Tuning a minibinder against NADPH-dependent 7-cyano-7-deazaguanine reductase

The target is bacterial NADPH-dependent 7-cyano-7-deazaguanine reductase: METIENKFRERDYTVTMRFPEFTCLCPMTSQPDFAEIIIEYIPDELLVELKSLKLYLNGYRDRGIFHEEAVNSIMRDFVAAVQPKQAVVTGHFNVRGGIYTTVTVRHP

The starting binder is: DAWRREQLRQYREQREHAATPDLRRLFGILYRIVERRPDESEEEVRAAIFRAHSEYAEAYAQADDEADERERLSAVLREVEQLAQ

All structures and binding effects here come from prediction rather than measurement.

Would L23Y likely weaken the binder's hold on the target? Yes, it is predicted to, so the starting design remains the template, the best design so far, on which each step builds. Tyrosine keeps leucine's contacts with target E21 and F34 and adds a hydrogen bond to the E21 backbone. However, binder L26 loses F34, so the larger ring may disturb neighbouring packing.

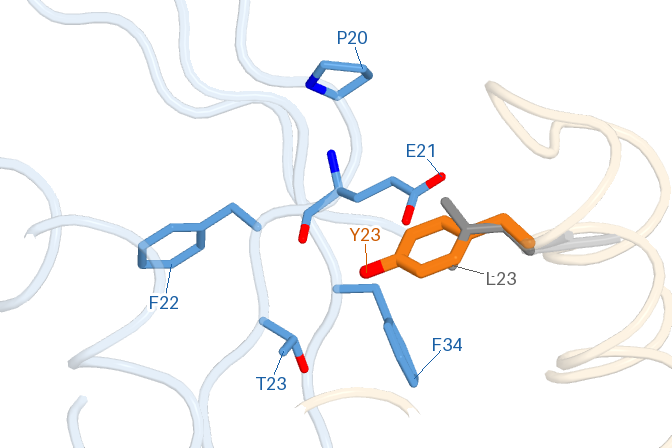
L23Y, with the old side chain gray, the new one orange, and target residues including E21 and F34 blue. Only one of the repeated predictions is pictured each time, with dashes for its possible hydrogen bonds; only those that persist from model to model count as bonds in the text.

Is A19F with H53A and S54R a gain or a loss for binding? A predicted loss. Binder F19 reaches target A35, E36 and N94, and binder R54 forms a salt bridge with target D62, though close to the positive R61. Alanine at 53 gives up histidine's hydrogen bond to target T23 and its contact with F34, which may outweigh those additions.

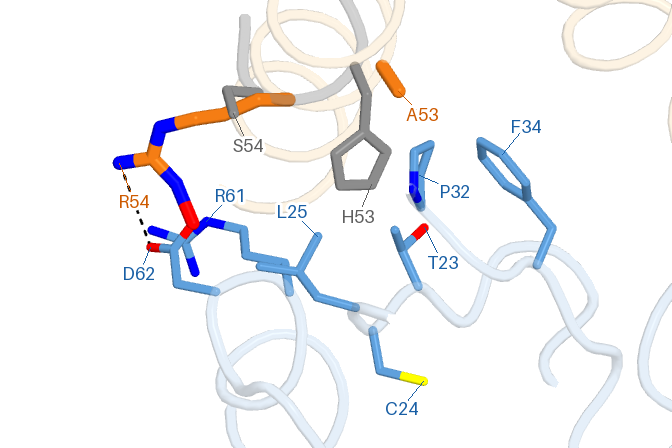
H53A and S54R, with target T23, F34, R61 and D62.

Is the Q10R variant a poorer binder than the template? Yes, it is predicted to be far poorer. Glutamine rests against target V95 and hydrogen-bonds to the G97 backbone. The longer, charged arginine may not fit there, but the variant cannot be placed reliably on the target.

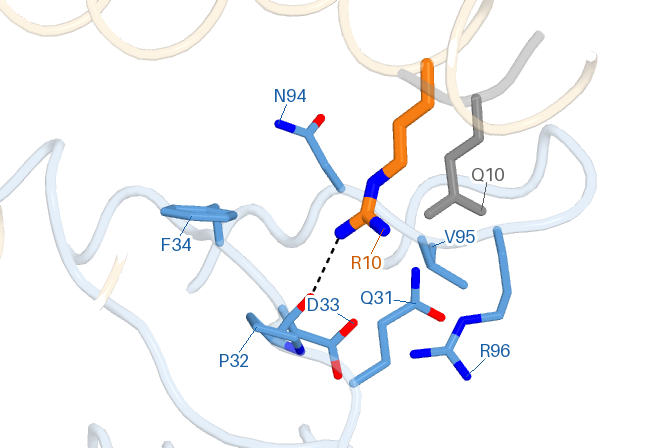
Q10R, with target N94, V95 and R96.

Would F27R, E58F and A61N together loosen the hold? Yes, severely, according to the prediction. In the template, F27 lies against target F34, E58 pairs with target R61, and A61 sits against target N58 and R61. The variant yields no trustworthy complex, so the costs of changing an aromatic contact, a salt bridge and a small side chain cannot be separated.

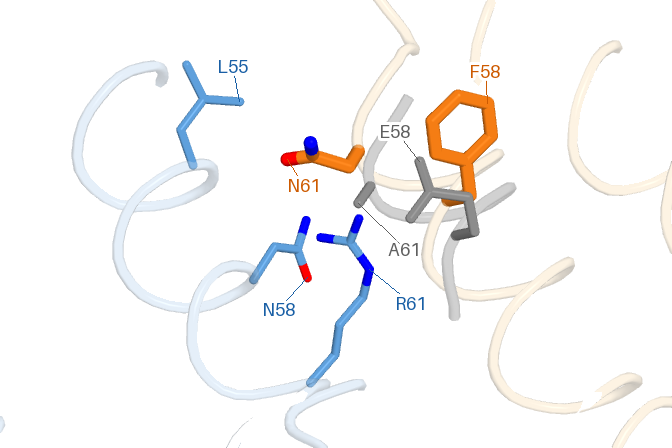
A61N and E58F, with target L55, N58 and R61.

Does F50R look like a gain or a loss for binding? A predicted gain, and it enters the template. Arginine, on the binder's third helix, leans on target L25 as phenylalanine does. Its hydrocarbon stem may preserve the packing while its charged tip suits the solvent, though the contacts alone do not explain the improvement.

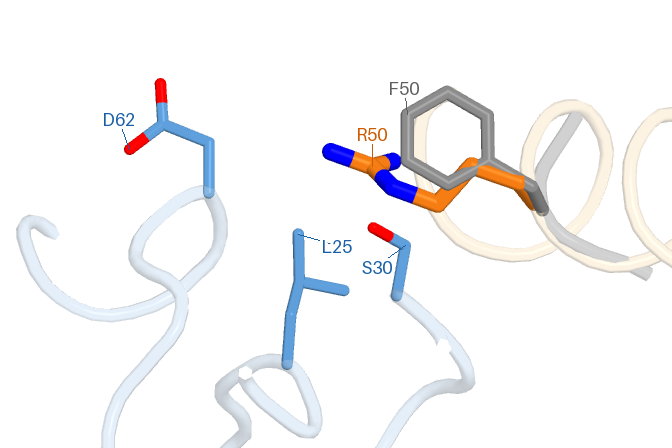
F50R, with target L25, S30 and D62.

Does the R46K variant bind less well than the template? No, its predicted binding is about equal, and R46 stays. Lysine keeps the positive charge and the contact with target Q31 but loses T29. Binder R50 gains a hydrogen bond to the backbone of target S30, perhaps compensating.

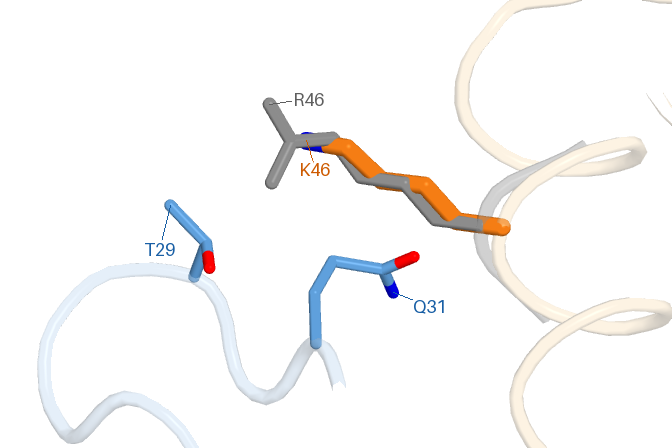
R46K, with target T29 and Q31.

Would H53A alone compromise the hold? Yes, a weaker hold is predicted. Alanine still touches target P32, but cannot hydrogen-bond to T23 or reach F34, and binder L23 loses F34 too. Histidine seems to suit this spot by offering both a polar group and a flat ring, and its removal may also explain the earlier step containing H53A.

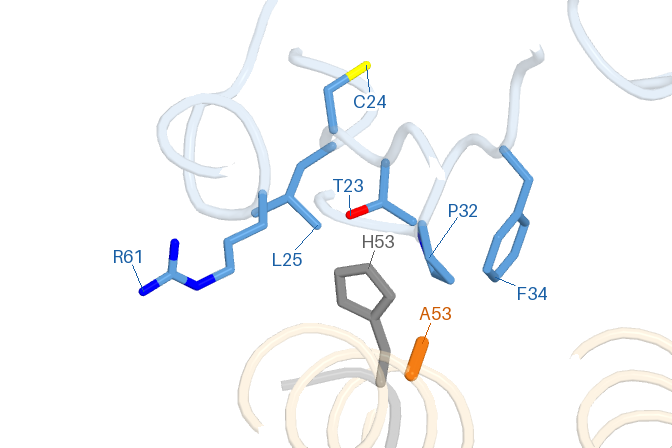
H53A, with target T23, P32 and F34.

Do P38T, S54R and A67D add up to a gain or a loss? A large predicted loss. None of these binder positions contacts the target steadily before or after, and the only contact lost is between binder R46 and target T29. That does not explain so large an effect; changes to the binder's own loop or fourth helix might.

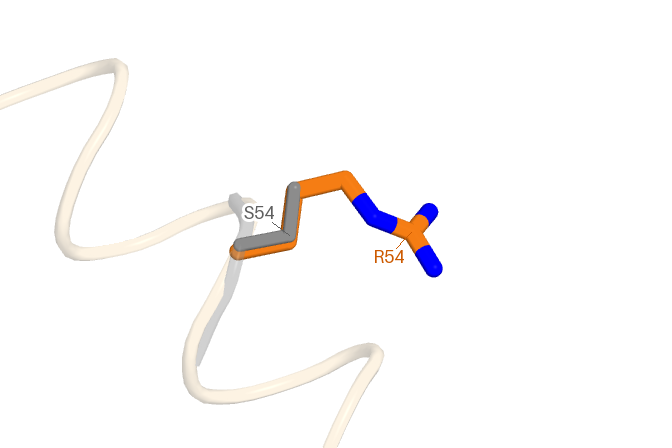
S54R, with no target residue near enough to draw.

Is the variant with R5E, R50F and H53L a poorer binder? Yes, much poorer in the prediction, with no dependable bound structure. Binder R5 has no steady target partner in the template. R50F reverses an earlier gain, and leucine at 53 cannot hydrogen-bond to target T23, so both are plausible contributors.

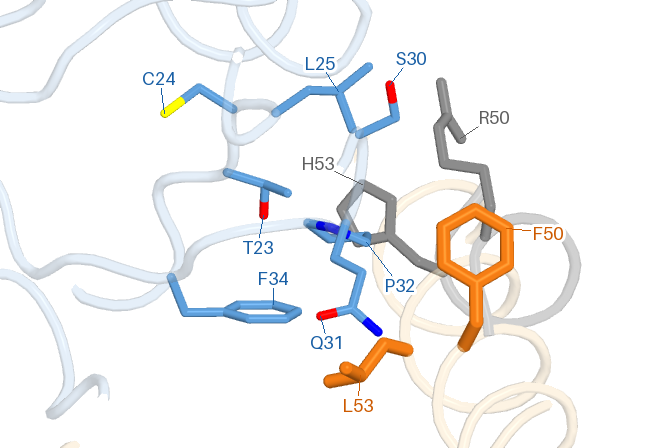
H53L and R50F, with target T23, L25, P32 and F34.

Would E6V, L26A and R50L weaken the grip on the target? Yes, the predicted weakening is large. Binder position 6 loses its faint contact with target G97 and G98, A26 falls short of target F34, and L50 only grazes target L25 and S30. Shortening side chains on three helices probably thins the interface in several places at once.

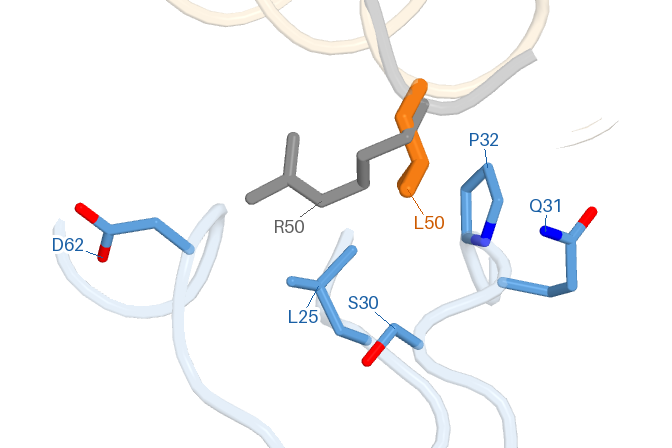
R50L, with target L25 and S30.

Is the combination of Q10S, A19F and S54R a gain or a loss? A predicted gain, and all three join the template. Serine gives up the hydrogen bond to target G97, and binder R54 has no steady partner. In the binder's loop, F19 spreads over target P20, A35, E36 and N94, where alanine only brushes P20, while binder Q14 and H17 gain packing with target V95 and Y100. The added packing may be responsible, but no substitution is isolated.

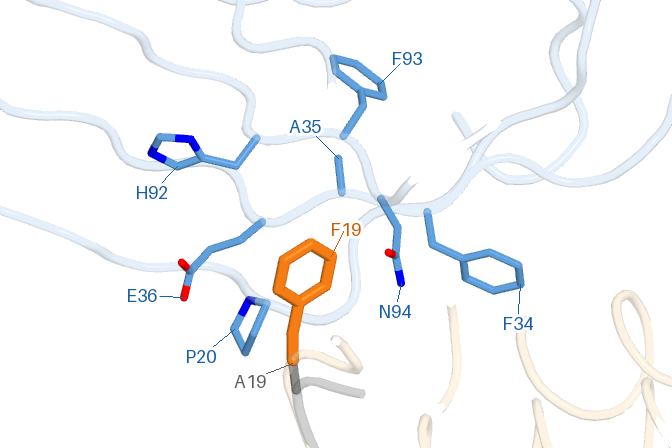
A19F, with target P20, A35, E36 and N94.

Do Y11I, A18L and A61I make a poorer binder than the template? Yes, a far poorer one is predicted, and its position on the target is uncertain. Binder Y11 and A18 only skim the target in the template, whereas A61 nestles against target N58 and R61. A branched isoleucine may crowd that spot, although the other substitutions could also matter.

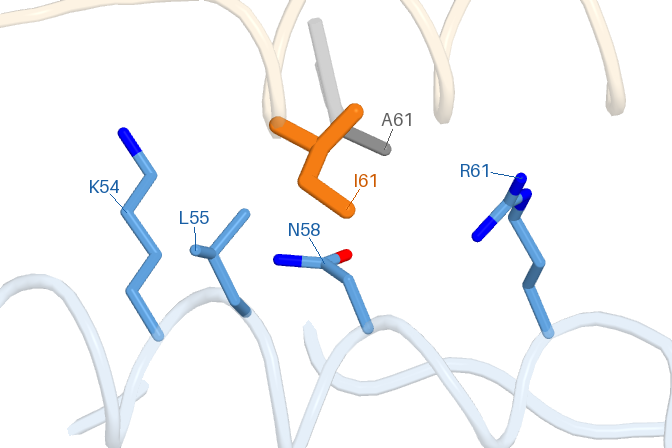
A61I, with target N58 and R61.

Would F19M, Y56N and A61I compromise the hold? Yes, heavily, as modelled. Methionine keeps target P20 and E36 but loses A35 and N94. The short asparagine loses tyrosine's hydrogen bond and packing with target E21, and isoleucine barely reaches target N58. Both steps containing A61I fare badly, which hints that this position prefers a small residue.

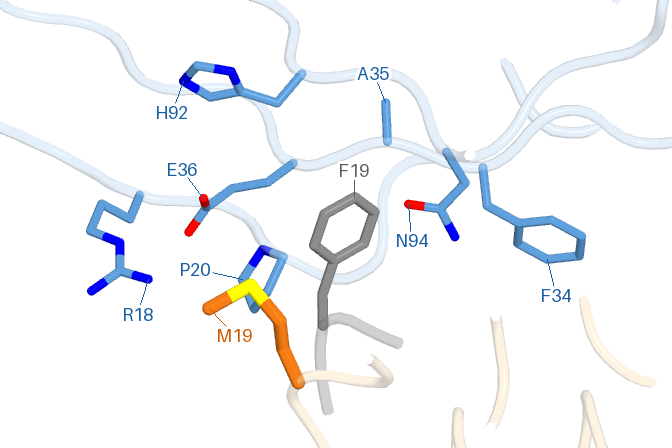
F19M, with target P20, A35, E36 and N94.

Does binding gain or lose from S10V, A18S and R46V? It is predicted to lose. Binder V10 only brushes target V95, R96 and G97, and binder S18 finds no steady partner. Valine at 46 keeps target Q31 but not T29, and binder R50 slips off target S30. Lysine at 46 also loses T29, at no evident cost, so that contact alone is an unlikely explanation.

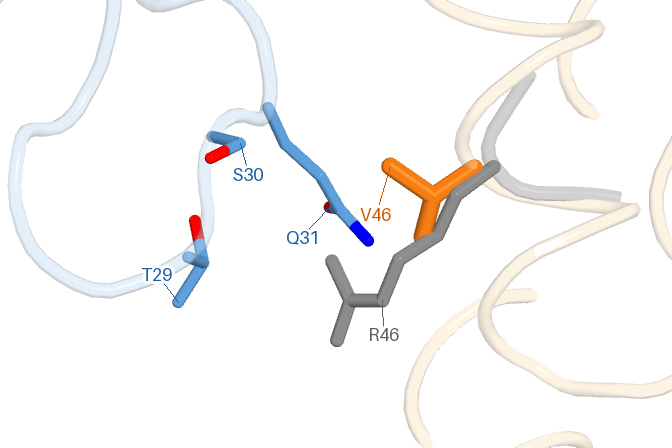
R46V, with target T29, S30 and Q31.

Is the F19L variant a poorer binder than the template? No, it is predicted to be a better one, and it becomes the template. Leucine keeps target P20 and E36 while releasing A35 and N94, and binder Q14 now hydrogen-bonds to target N94 through its side chain instead of its backbone. Methionine at 19 shows the same pattern, so that step's loss may stem from Y56N or A61I. A compact hydrophobic residue may fit this loop better than a broad ring.

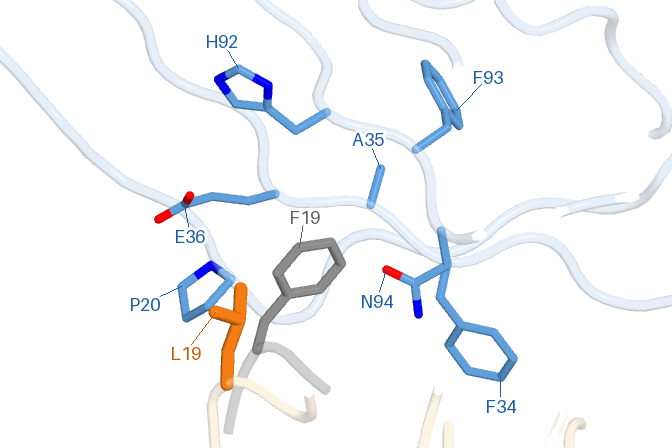
F19L, with target P20, E36 and N94.

Would I49M loosen the binder's hold? Yes, it is expected to loosen greatly. Isoleucine on the third helix sits against target P32, whereas methionine loses that contact and merely grazes Q31. Both are hydrophobic, so the stiffer, branched shape is probably what suits the proline ring.

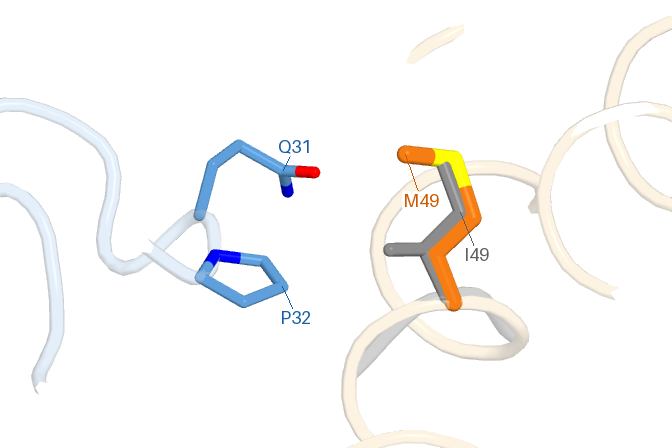
I49M, with target Q31 and P32.

Are E13D, Q14A and F27M together a gain or a loss? A predicted loss. Methionine maintains contact with target F34, but the shortened side chains at 13 and 14 lose their hydrogen bonds to target Y100 and N94. New contacts elsewhere, including those of binder E6 with target G97 and G98, apparently do not make up the difference.

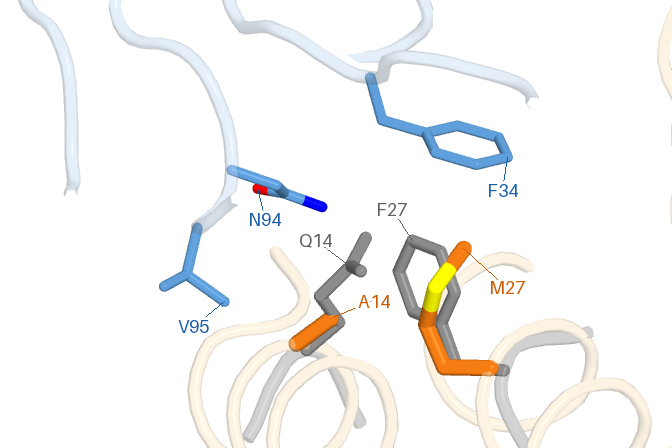
Q14A and F27M, with target F34, N94 and V95.

Is the A57I variant a weaker binder than the template? Yes, far weaker by prediction, and no reliable complex emerges. Alanine lies directly against target R61. The likely reading is that the third helix approaches too closely here to admit a bulky, branched side chain.

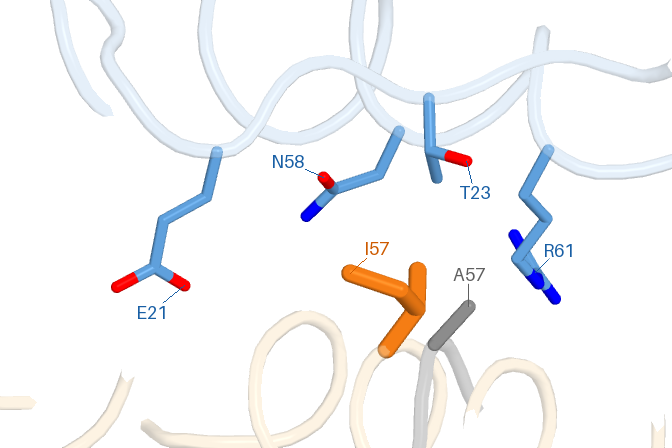
A57I, with target E21, T23, N58 and R61.

Would Y11R, Y60M and E69D undermine the hold? Yes, the predicted loss is large, and the new contacts cannot be trusted. In the template, Y11 hardly meets the target, Y60 spans target F19, E21, K54 and N58, and E69 forms a salt bridge with target K54. Removing the broad ring at 60 and shortening the acid could both contribute.

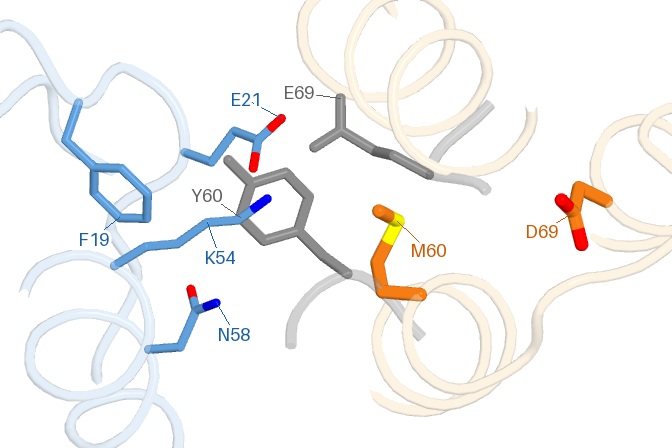
Y60M and E69D, with target F19, E21, K54 and N58.

The best design carries Q10S, A19L, F50R and S54R, and is predicted to bind far better than the starting one: DAWRREQLRSYREQREHALTPDLRRLFGILYRIVERRPDESEEEVRAAIRRAHREYAEAYAQADDEADERERLSAVLREVEQLAQ

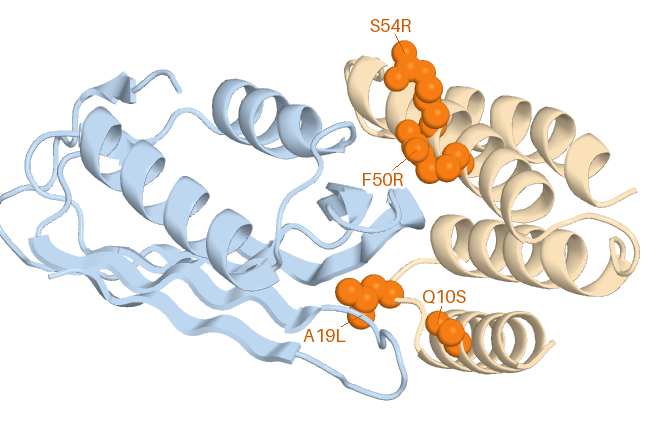
The final complex, with the target pale blue, the binder pale orange, and side chains that differ from the start as orange spheres.

The predictions favor a binder that covers target F34 and P32 with hydrophobic side chains, here L23, L26, F27 and the branched I49, alongside H53, which also hydrogen-bonds to target T23. Single substitutions support arginine over phenylalanine at 50, beside target L25, and leucine over phenylalanine at 19, beside target P20 and E36. Binder position 46 accepts arginine or lysine.

Combined substitutions suggest, less firmly, keeping binder E13 and Q14 long enough to reach target Y100 and N94, tyrosines at 56 and 60 against target E21, and glutamates at 58 and 69 opposite target R61 and K54. The predictions argue against bulk at binder position 57 and probably 61, tyrosine at 23, arginine at 10, methionine at 49 and alanine at 53.